The target was a MIP18 family-like domain-containing protein from an unclassified Candidatus Omnitrophota bacterium: MPTREEVIEAVKQVYDPEIPVNVYDLGLIYEINVQGQKVVLKMTLTSQGCPSARELPDMVRTRIAVLPNVQDVDVQLVWDPAWNPSMISPQGKQILKLEDEY

The starting binder was a nanobody, numbered here sequentially along its chain: QVQLQESGGGLVQAGGSLRLSCAASGSISSIYSLGWYRQAPGKLRELVAAIYGSGITFYADSVKGRFTISRDNAKNTVYLQMNSLKAEDTAVYYCNALRIRRDELYNYWGQGTQVTVSS

Here is the predicted structure of the unmutated complex.
């Protein structure tokens, strides 16, 4: 049975094609549900219009699928809520040095 | 508004080195995360290296130990030193500058420079 932590570490290997942050720390992963040997994951994209980003769900699915004891991966692309930069994790914000310049 | 222009690409034999430069038309500072991406024919654009506003660097596994990203804020320039080049490094390399602020994303791209590694 895969652990949630193993799934998170696998997802952290996938980077956004336009923002230099992995998809987990970027805040694109809305849900991770481990159901025995099945992983169900809900995620979004930073925008609907980037063709390269539309391959991200498959990249995520592939990285999870190679984990030990995973037999099925269901990656669901969702658009609600819409992603915004406030969803970036504390670690992602620290790395990017997000500050108010005004 | 930031405009970016890459240079330093070209044809090089495997095992060789190139240094890519990316000149910015506006001031870049530590609030920008700077990166190099590449796209080979028929492949998706992928992150190669980044230097974040924090000073932390990132390298894709395929280039660790061979590539070095650096920035020179006085010259408004970001560099990618590429050593021990391999045929699989052949791609168009794009410079990127990113700032995320509150609910706004400011993402700037160069036009790309071709790197071709021959055997």
């Amino acid at each position: 049975m895969p652990t949630r932590e193993e799934v998170i570490e696998a997802v952290k290997q996938v980077y956004d094609p336009e923002i230099p942050v992995n998809v987990y720390d970027l805040g694109l992963i809305y849900e991770i549900n481990v159901q025995g040997q099945k992983v169900v994951l809900k995620m979004t994209l930073t925008s609907q219009g980037c063709p390269s980003a539309r391959e991200l769900p498959d990249m995520v699915r592939t990285r999870i699928a190679v984990l030990p004891n995973v037999q099925d991966v269901d990656v669901q692309l969702v658009w609600d809520p819409a992603w915004n930069p406030s969803m970036i994790s504390p670690q992602g914000k620290q790395i990017l040095k997000l500050e108010d310049e005004y | 508004q930031v405009q970016l222009q890459e240079s330093g690409g070209g044809l090089v034999q495997a095992g060789g080195s190139l240094r890519l430069s990316c000149a910015a038309s506006g001031s870049i500072s530590s609030i920008y995360s700077l990166g190099w991406y590449r796209q080979a024919p028929g492949k998706l654009r992928e992150l190669v290296a980044a230097i974040y506003g924090s000073g932390i660097t990132f390298y894709a596994d395929s280039v660790k130990g061979r590539f070095t990203i650096s920035r020179d804020n006085a010259k408004n320039t970001v560099y990618l030193q590429m050593n021990s080049l391999k045929a699989e490094d052949t791609a168009v390399y794009y410079c990127n500058a990113l700032r995320i602020r509150r609910d706004e994303l400011y993402n700037y791209w160069g036009q790309g420079t071709q790197v071709t590694v021959s055997s």

The site centred on the target's loop from Tyr15 to Val21, with further patches around Trp83 and Pro85 and from Gln94 to Tyr102. The nanobody's framework lay against the loop, CDR2 reached target Tyr15, Pro20, Ile95 and Leu96, and CDR3 spanned target Glu18, Ile19, Trp83, Pro85 and Leu98. All structures and binding effects here were computed rather than measured, so they may be mistaken.

The first design, Asp103Leu in CDR3, was predicted to weaken binding. The aspartate had only grazed target Asn84, Pro85 and Ser86, a largely polar patch that may offer leucine little. The variant could not be placed reliably on the target, and the starting sequence remained the current lead.

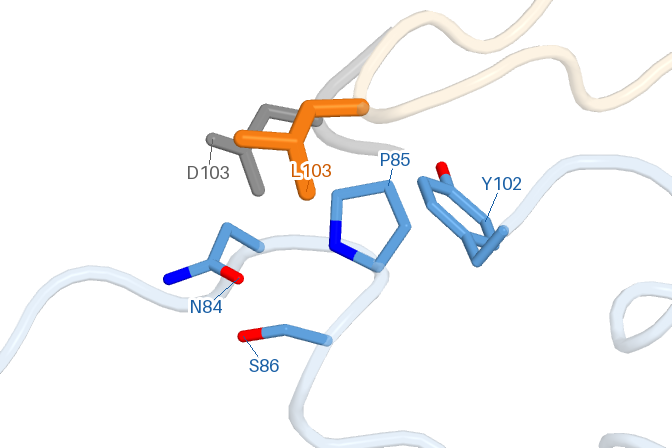
Asp103Leu near target Asn84, Pro85 and Ser86, with the old side chain gray, the new one orange and target residues blue. In every panel, a dashed line is a polar contact in that particular model; the text goes by what most predictions agree on, which may be fewer bonds.

With Tyr52Pro in CDR2, predicted affinity fell sharply. The tyrosine had hydrogen-bonded to the backbone of target Pro20 and packed against Pro20, Ile95 and Leu96. No dependable model of the complex emerged, but proline lacks both the hydroxyl and the reach for those contacts.

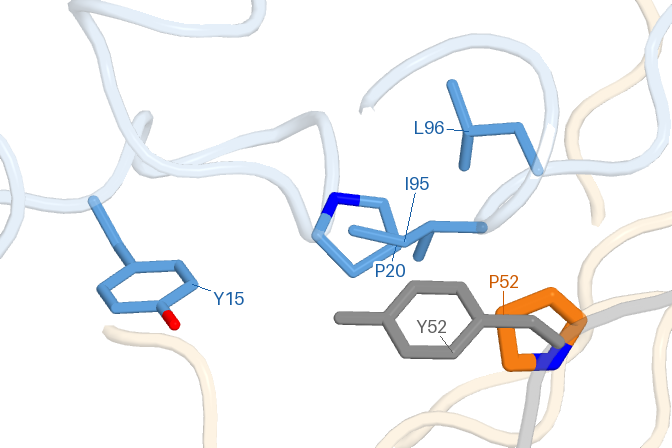
Tyr52Pro with target Pro20, Ile95 and Leu96.

Asn107Thr in CDR3 raised predicted affinity greatly and became the current lead. The asparagine had hydrogen-bonded to the backbone of target Glu18, whereas threonine only brushed Glu18 and Ile19. The benefit may have been indirect: binder Tyr32 now packed on target Leu96 and Leu98, and binder Tyr37 traded its hydrogen bond to the backbone of target Glu18 for one to that of Asp16.

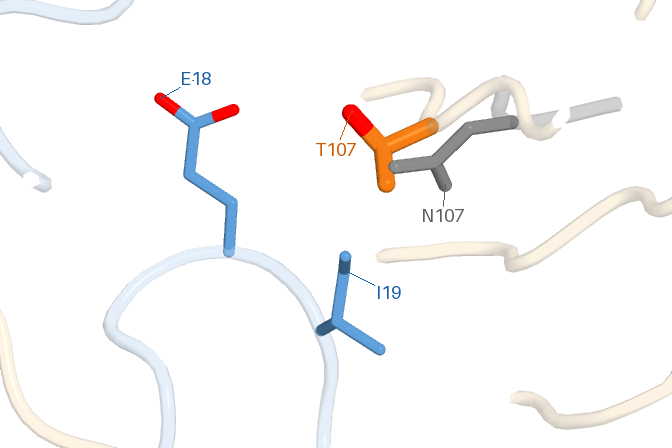
Asn107Thr with target Glu18 and Ile19.

Arg101Val in CDR3 left computed binding about the same. In the current lead the arginine had no consistent contact with the target, and valine made none either. The swap was not kept.

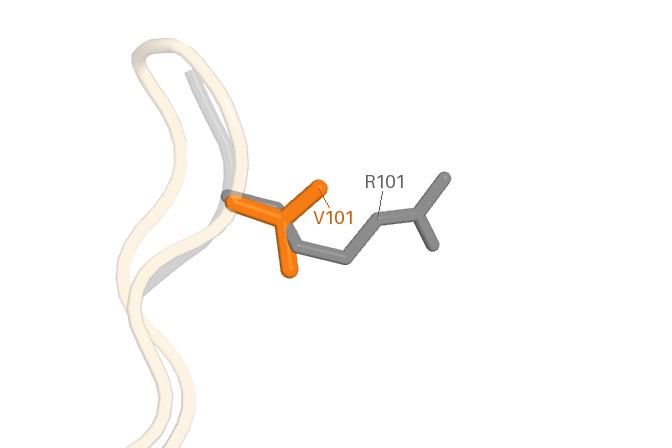
Arg101Val, with no target residue near enough to be drawn.

Phe58Gln in CDR2 was computed to be highly unfavorable. The phenylalanine had packed against target Tyr15, and the variant's placement was too uncertain to interpret. A flexible, polar amide was probably a poor substitute for one aromatic ring resting on another.

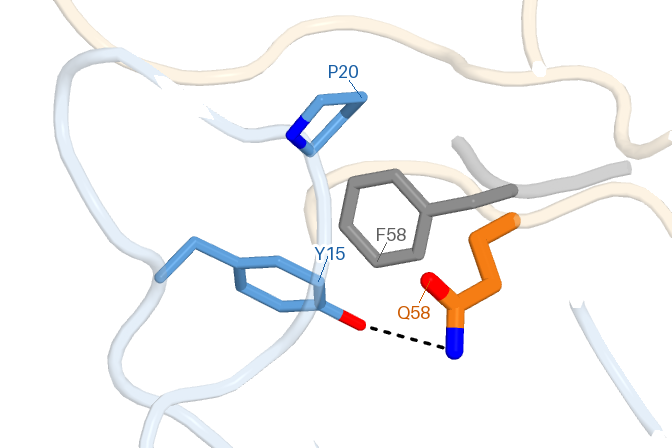
Phe58Gln with target Tyr15 and Pro20.

At the same position, Phe58Asn lowered predicted affinity, though less severely. Asparagine still touched target Tyr15 and added a hydrogen bond to it, while binder Ile100 lost contact with target Pro85. The new bond apparently could not make up for the broad nonpolar face of the ring.

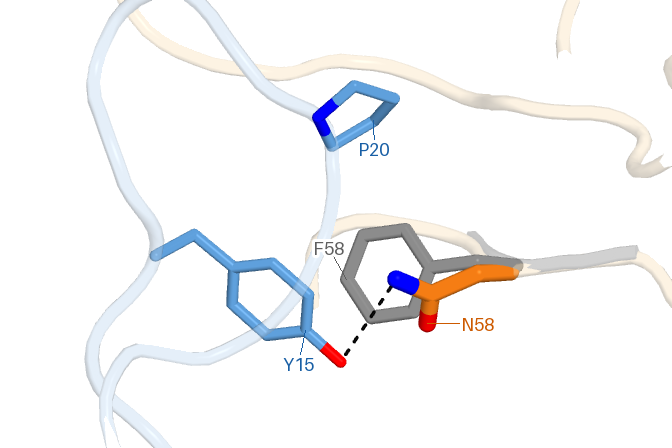
Phe58Asn with target Tyr15 and Pro20.

Computed binding went down steeply when Ser33Glu in CDR1 was paired with Tyr52Phe. The serine had sat at the edge of contact with target Pro20 and Leu96, and the variant yielded no trustworthy pose. The pair put a charge beside nonpolar residues and removed the hydroxyl that bonded to the Pro20 backbone, so either swap could have contributed.

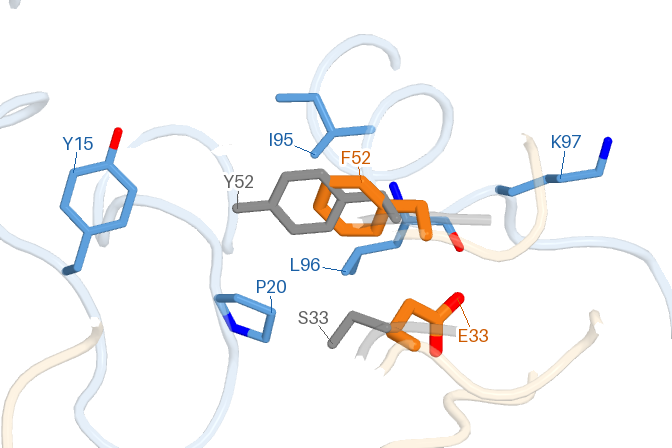
Ser33Glu and Tyr52Phe with target Pro20, Ile95 and Leu96.

Ser54Val in CDR2 was predicted to weaken binding greatly. The serine had nestled against target Ile95, hydrogen-bonding to its backbone through both main chain and side chain. The valine variant could not be modelled with confidence, perhaps because valine is bulkier and has no hydroxyl.

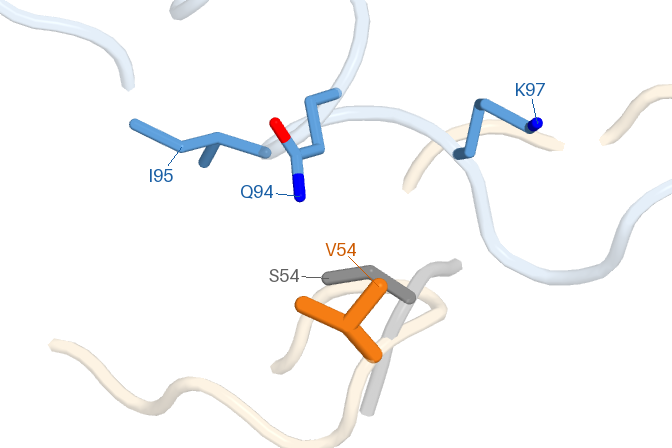
Ser54Val with target Gln94, Ile95 and Lys97.

The next design combined Tyr32Asp in CDR1 with Asp103Tyr, and predicted affinity fell a long way. Tyr32 had covered target Leu96, Lys97 and Leu98, while aspartate reached only Leu98. Tyr103 gained packing on target Asn84 and Ser86, but binder Tyr37 and Asn96 lost hydrogen bonds to the backbone of the target's loop. A charge beside the leucines may have been costly, although the two swaps could not be separated.

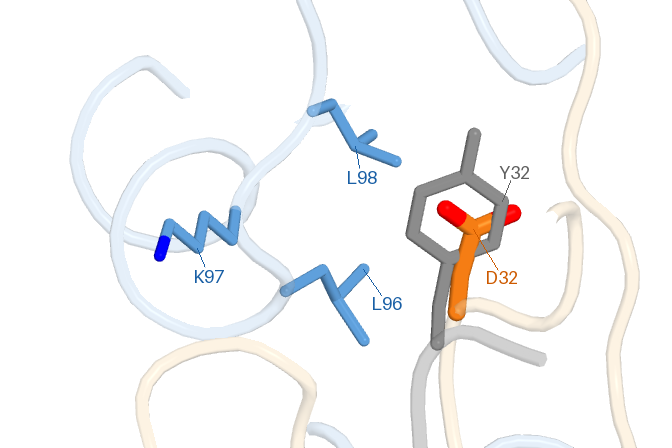
Tyr32Asp with target Leu96, Lys97 and Leu98.

Phe58Met together with Leu98Tyr in CDR3 was computed to be strongly unfavorable. The original residues had packed on target Tyr15 and Ile19, respectively, and no reliable complex was obtained without them. Losing the ring at 58, crowding Ile19 with a larger side chain, or both could have been responsible.

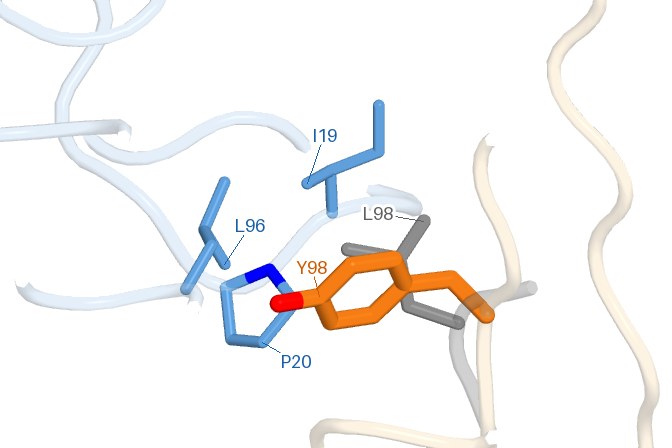
Binder Leu98Tyr with target Ile19, Pro20 and Leu96.

With Ser33Ala, computed binding went up, and this design became the current lead. Like serine, alanine barely reached target Pro20 and Leu96, but shedding a hydroxyl may have suited these nonpolar neighbors. Binder Tyr37 gained packing on Pro20 as binder Ala50 lost it, and binder Thr107 settled against target Ile19.

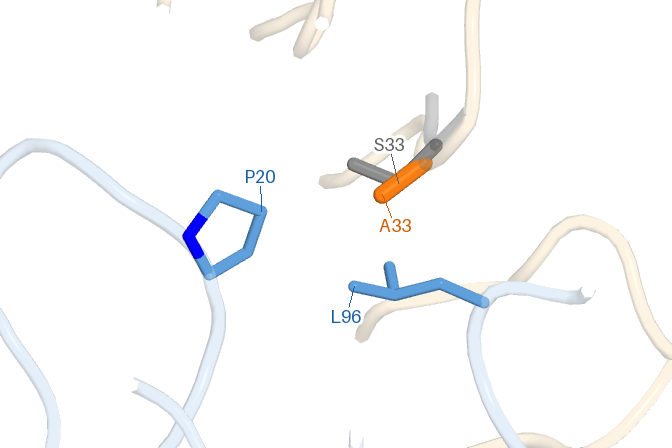
Ser33Ala with target Pro20 and Leu96.

Predicted affinity hardly moved with Arg102Leu in CDR3. The arginine had skimmed target Pro85 and Tyr102, and leucine skimmed only the latter. Neither was closely engaged, and the current lead stayed as it was.

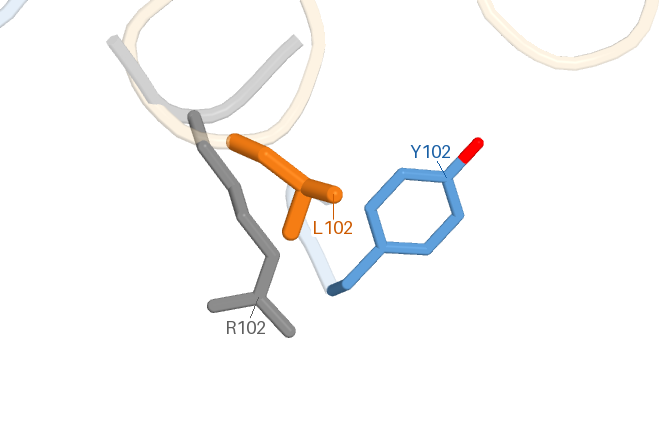
Binder Arg102Leu with target Tyr102.

Ile100Thr in CDR3 brought a large fall in predicted affinity. Isoleucine had bridged target Pro85 and Leu98, while the smaller, more polar threonine kept only Leu98. New contacts elsewhere did not compensate, which suggested that this spot needed a hydrophobic side chain long enough to meet both.

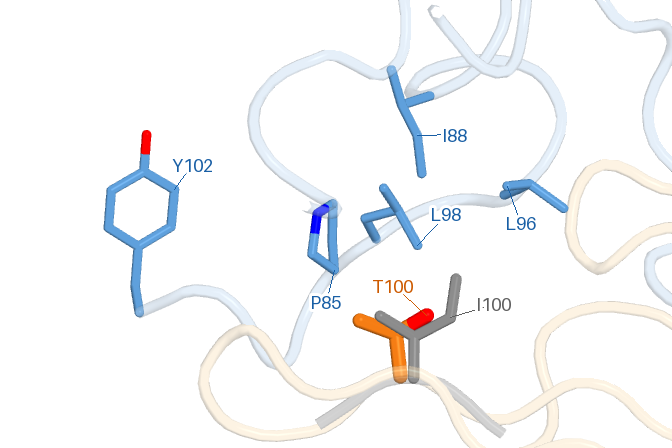
Ile100Thr with target Pro85, Ile88 and Leu98.

For Ser54Asn, computed binding dropped markedly. Asparagine kept the main-chain bond to target Ile95 and touched Lys97, but its side chain bonded to the backbone of Gln94 instead of Ile95. Binder Tyr52 lost its packing on target Leu96, and binder Ile56 its packing on Ile95, as though the larger residue had displaced CDR2.

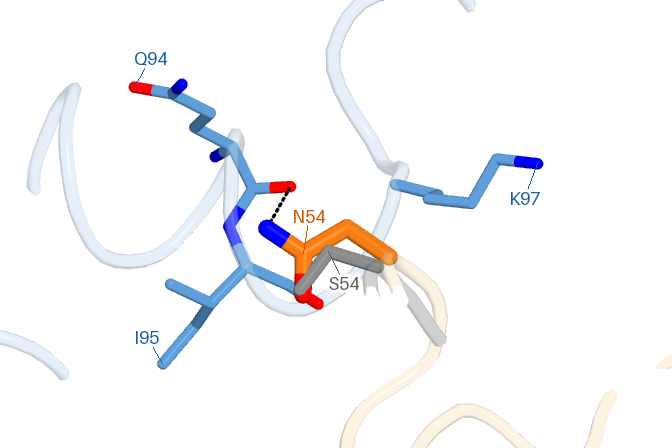
Ser54Asn with target Gln94, Ile95 and Lys97.

Ser54Thr was also predicted to weaken binding, by a smaller margin. Threonine preserved the side-chain bond to the backbone of target Ile95 and reached Lys97, but the main-chain bond disappeared. Alongside valine and asparagine, it suggested that the position needed both a hydroxyl and serine's small size.

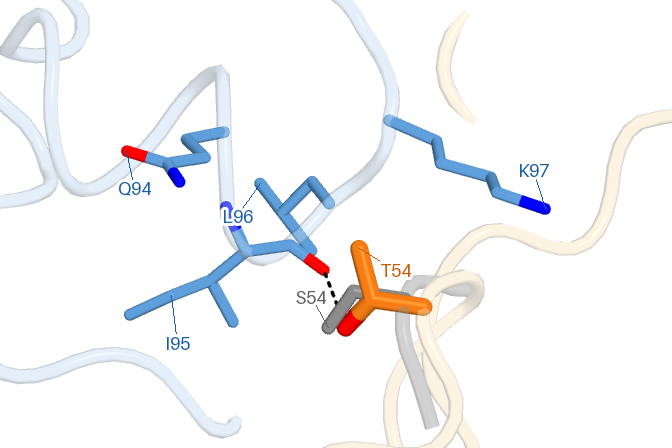
Ser54Thr with target Ile95, Leu96 and Lys97.

Tyr32Asn combined with Leu105Ala in CDR3 was computed to be favorable, and both swaps passed into the current lead. Tyr32 had packed on target Leu96, Leu98 and Glu101 and hydrogen-bonded to Glu101. Asparagine kept the Leu96 contact and bonded to its backbone, something the aspartate tried earlier had not done. Ala105 retained target Trp83 but gave up Ile19, while binder Arg45 gained a salt bridge with target Glu18 and a bond to the Pro17 backbone. Neither swap was tested alone, so the credit belonged to the pair.

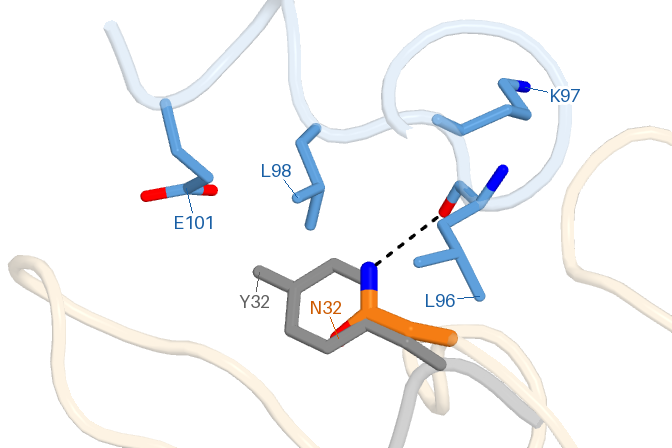
Tyr32Asn with target Leu96, Leu98 and Glu101.

Tyr52Phe, now on its own, sent predicted affinity sharply down. Phenylalanine packed on target Ile95 and Leu96 just as tyrosine had, but could not hydrogen-bond to the backbone of Pro20. With the packing preserved, that missing bond was the likeliest cause.

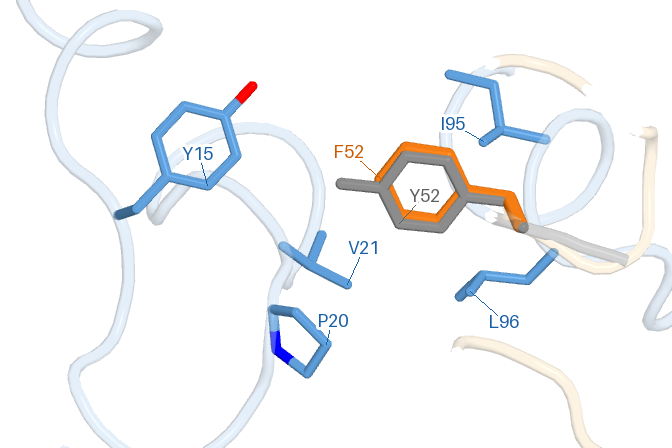
Tyr52Phe with target Pro20, Ile95 and Leu96.

Gly53Ser in CDR2 with Glu104Gln in CDR3 made no clear difference to computed binding and was not adopted. Where glycine had scarcely met the target, serine bonded to the backbone of target Leu96, but binder Ala33 lost its packing on target Pro20. Position 104 only grazed target Pro85 with either residue.

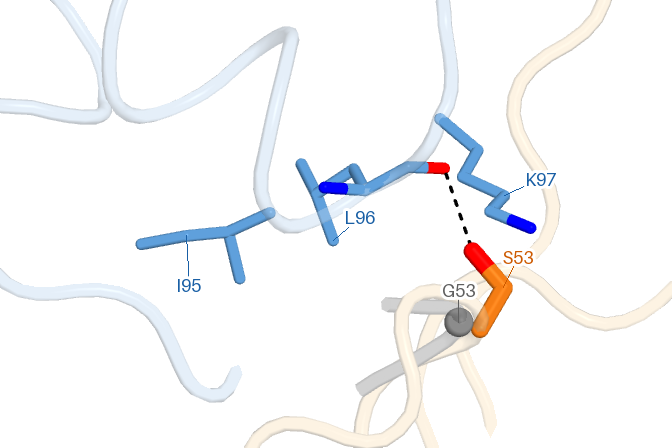
Gly53Ser with target Ile95, Leu96 and Lys97.

Gly53Ala likewise left predicted affinity essentially unchanged. The added methyl group packed on target Lys97, while binder Ala33 again lost contact with target Pro20. The gain and loss may have cancelled, and glycine was retained.

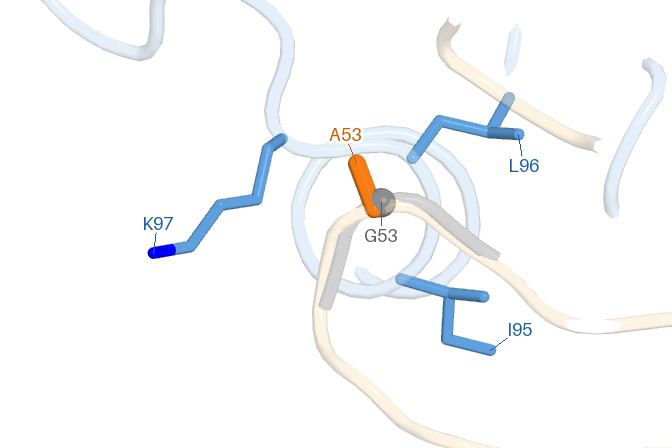
Gly53Ala with target Ile95, Leu96 and Lys97.

The best design overall carried Tyr32Asn, Ser33Ala, Leu105Ala and Asn107Thr. Its interface was modelled with confidence, and its predicted affinity was far above that of the starting nanobody.

Its sequence was: QVQLQESGGGLVQAGGSLRLSCAASGSISSINALGWYRQAPGKLRELVAAIYGSGITFYADSVKGRFTISRDNAKNTVYLQMNSLKAEDTAVYYCNALRIRRDEAYTYWGQGTQVTVSS

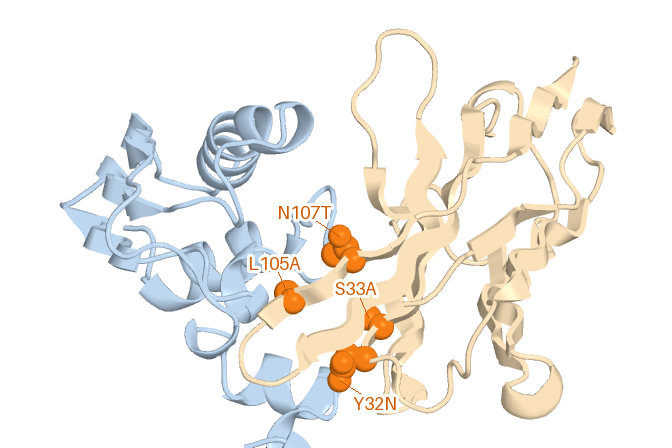
The final complex, with the target pale blue, the binder pale orange and side chains that differ from the start shown as orange spheres.

For this target, the predictions favored hydrogen bonds to exposed backbone, supported by nonpolar packing. The most sensitive binder positions wanted tyrosine at 52 for the backbone of target Pro20, serine at 54 for the backbone of target Ile95, phenylalanine at 58 against target Tyr15, and isoleucine at 100 between target Pro85 and Leu98. Framework Tyr37, Arg45, Leu47 and Trp109 held the target's loop in the final model, though they were never varied.

Around these anchors, the predictions preferred compact, uncharged residues: threonine at 107 beside target Ile19, alanine at 33 beside target Pro20, and asparagine at 32 together with alanine at 105. Binder positions 53, 101, 102 and 104 tolerated the swaps tried without a computed gain. The changes to avoid were removing the hydroxyl at 52, enlarging 54, placing polar residues at 58 or 100, and putting leucine at 103. Acidic residues at 32 or 33 and tyrosine at binder position 98 also looked risky, although each was tried only alongside another swap.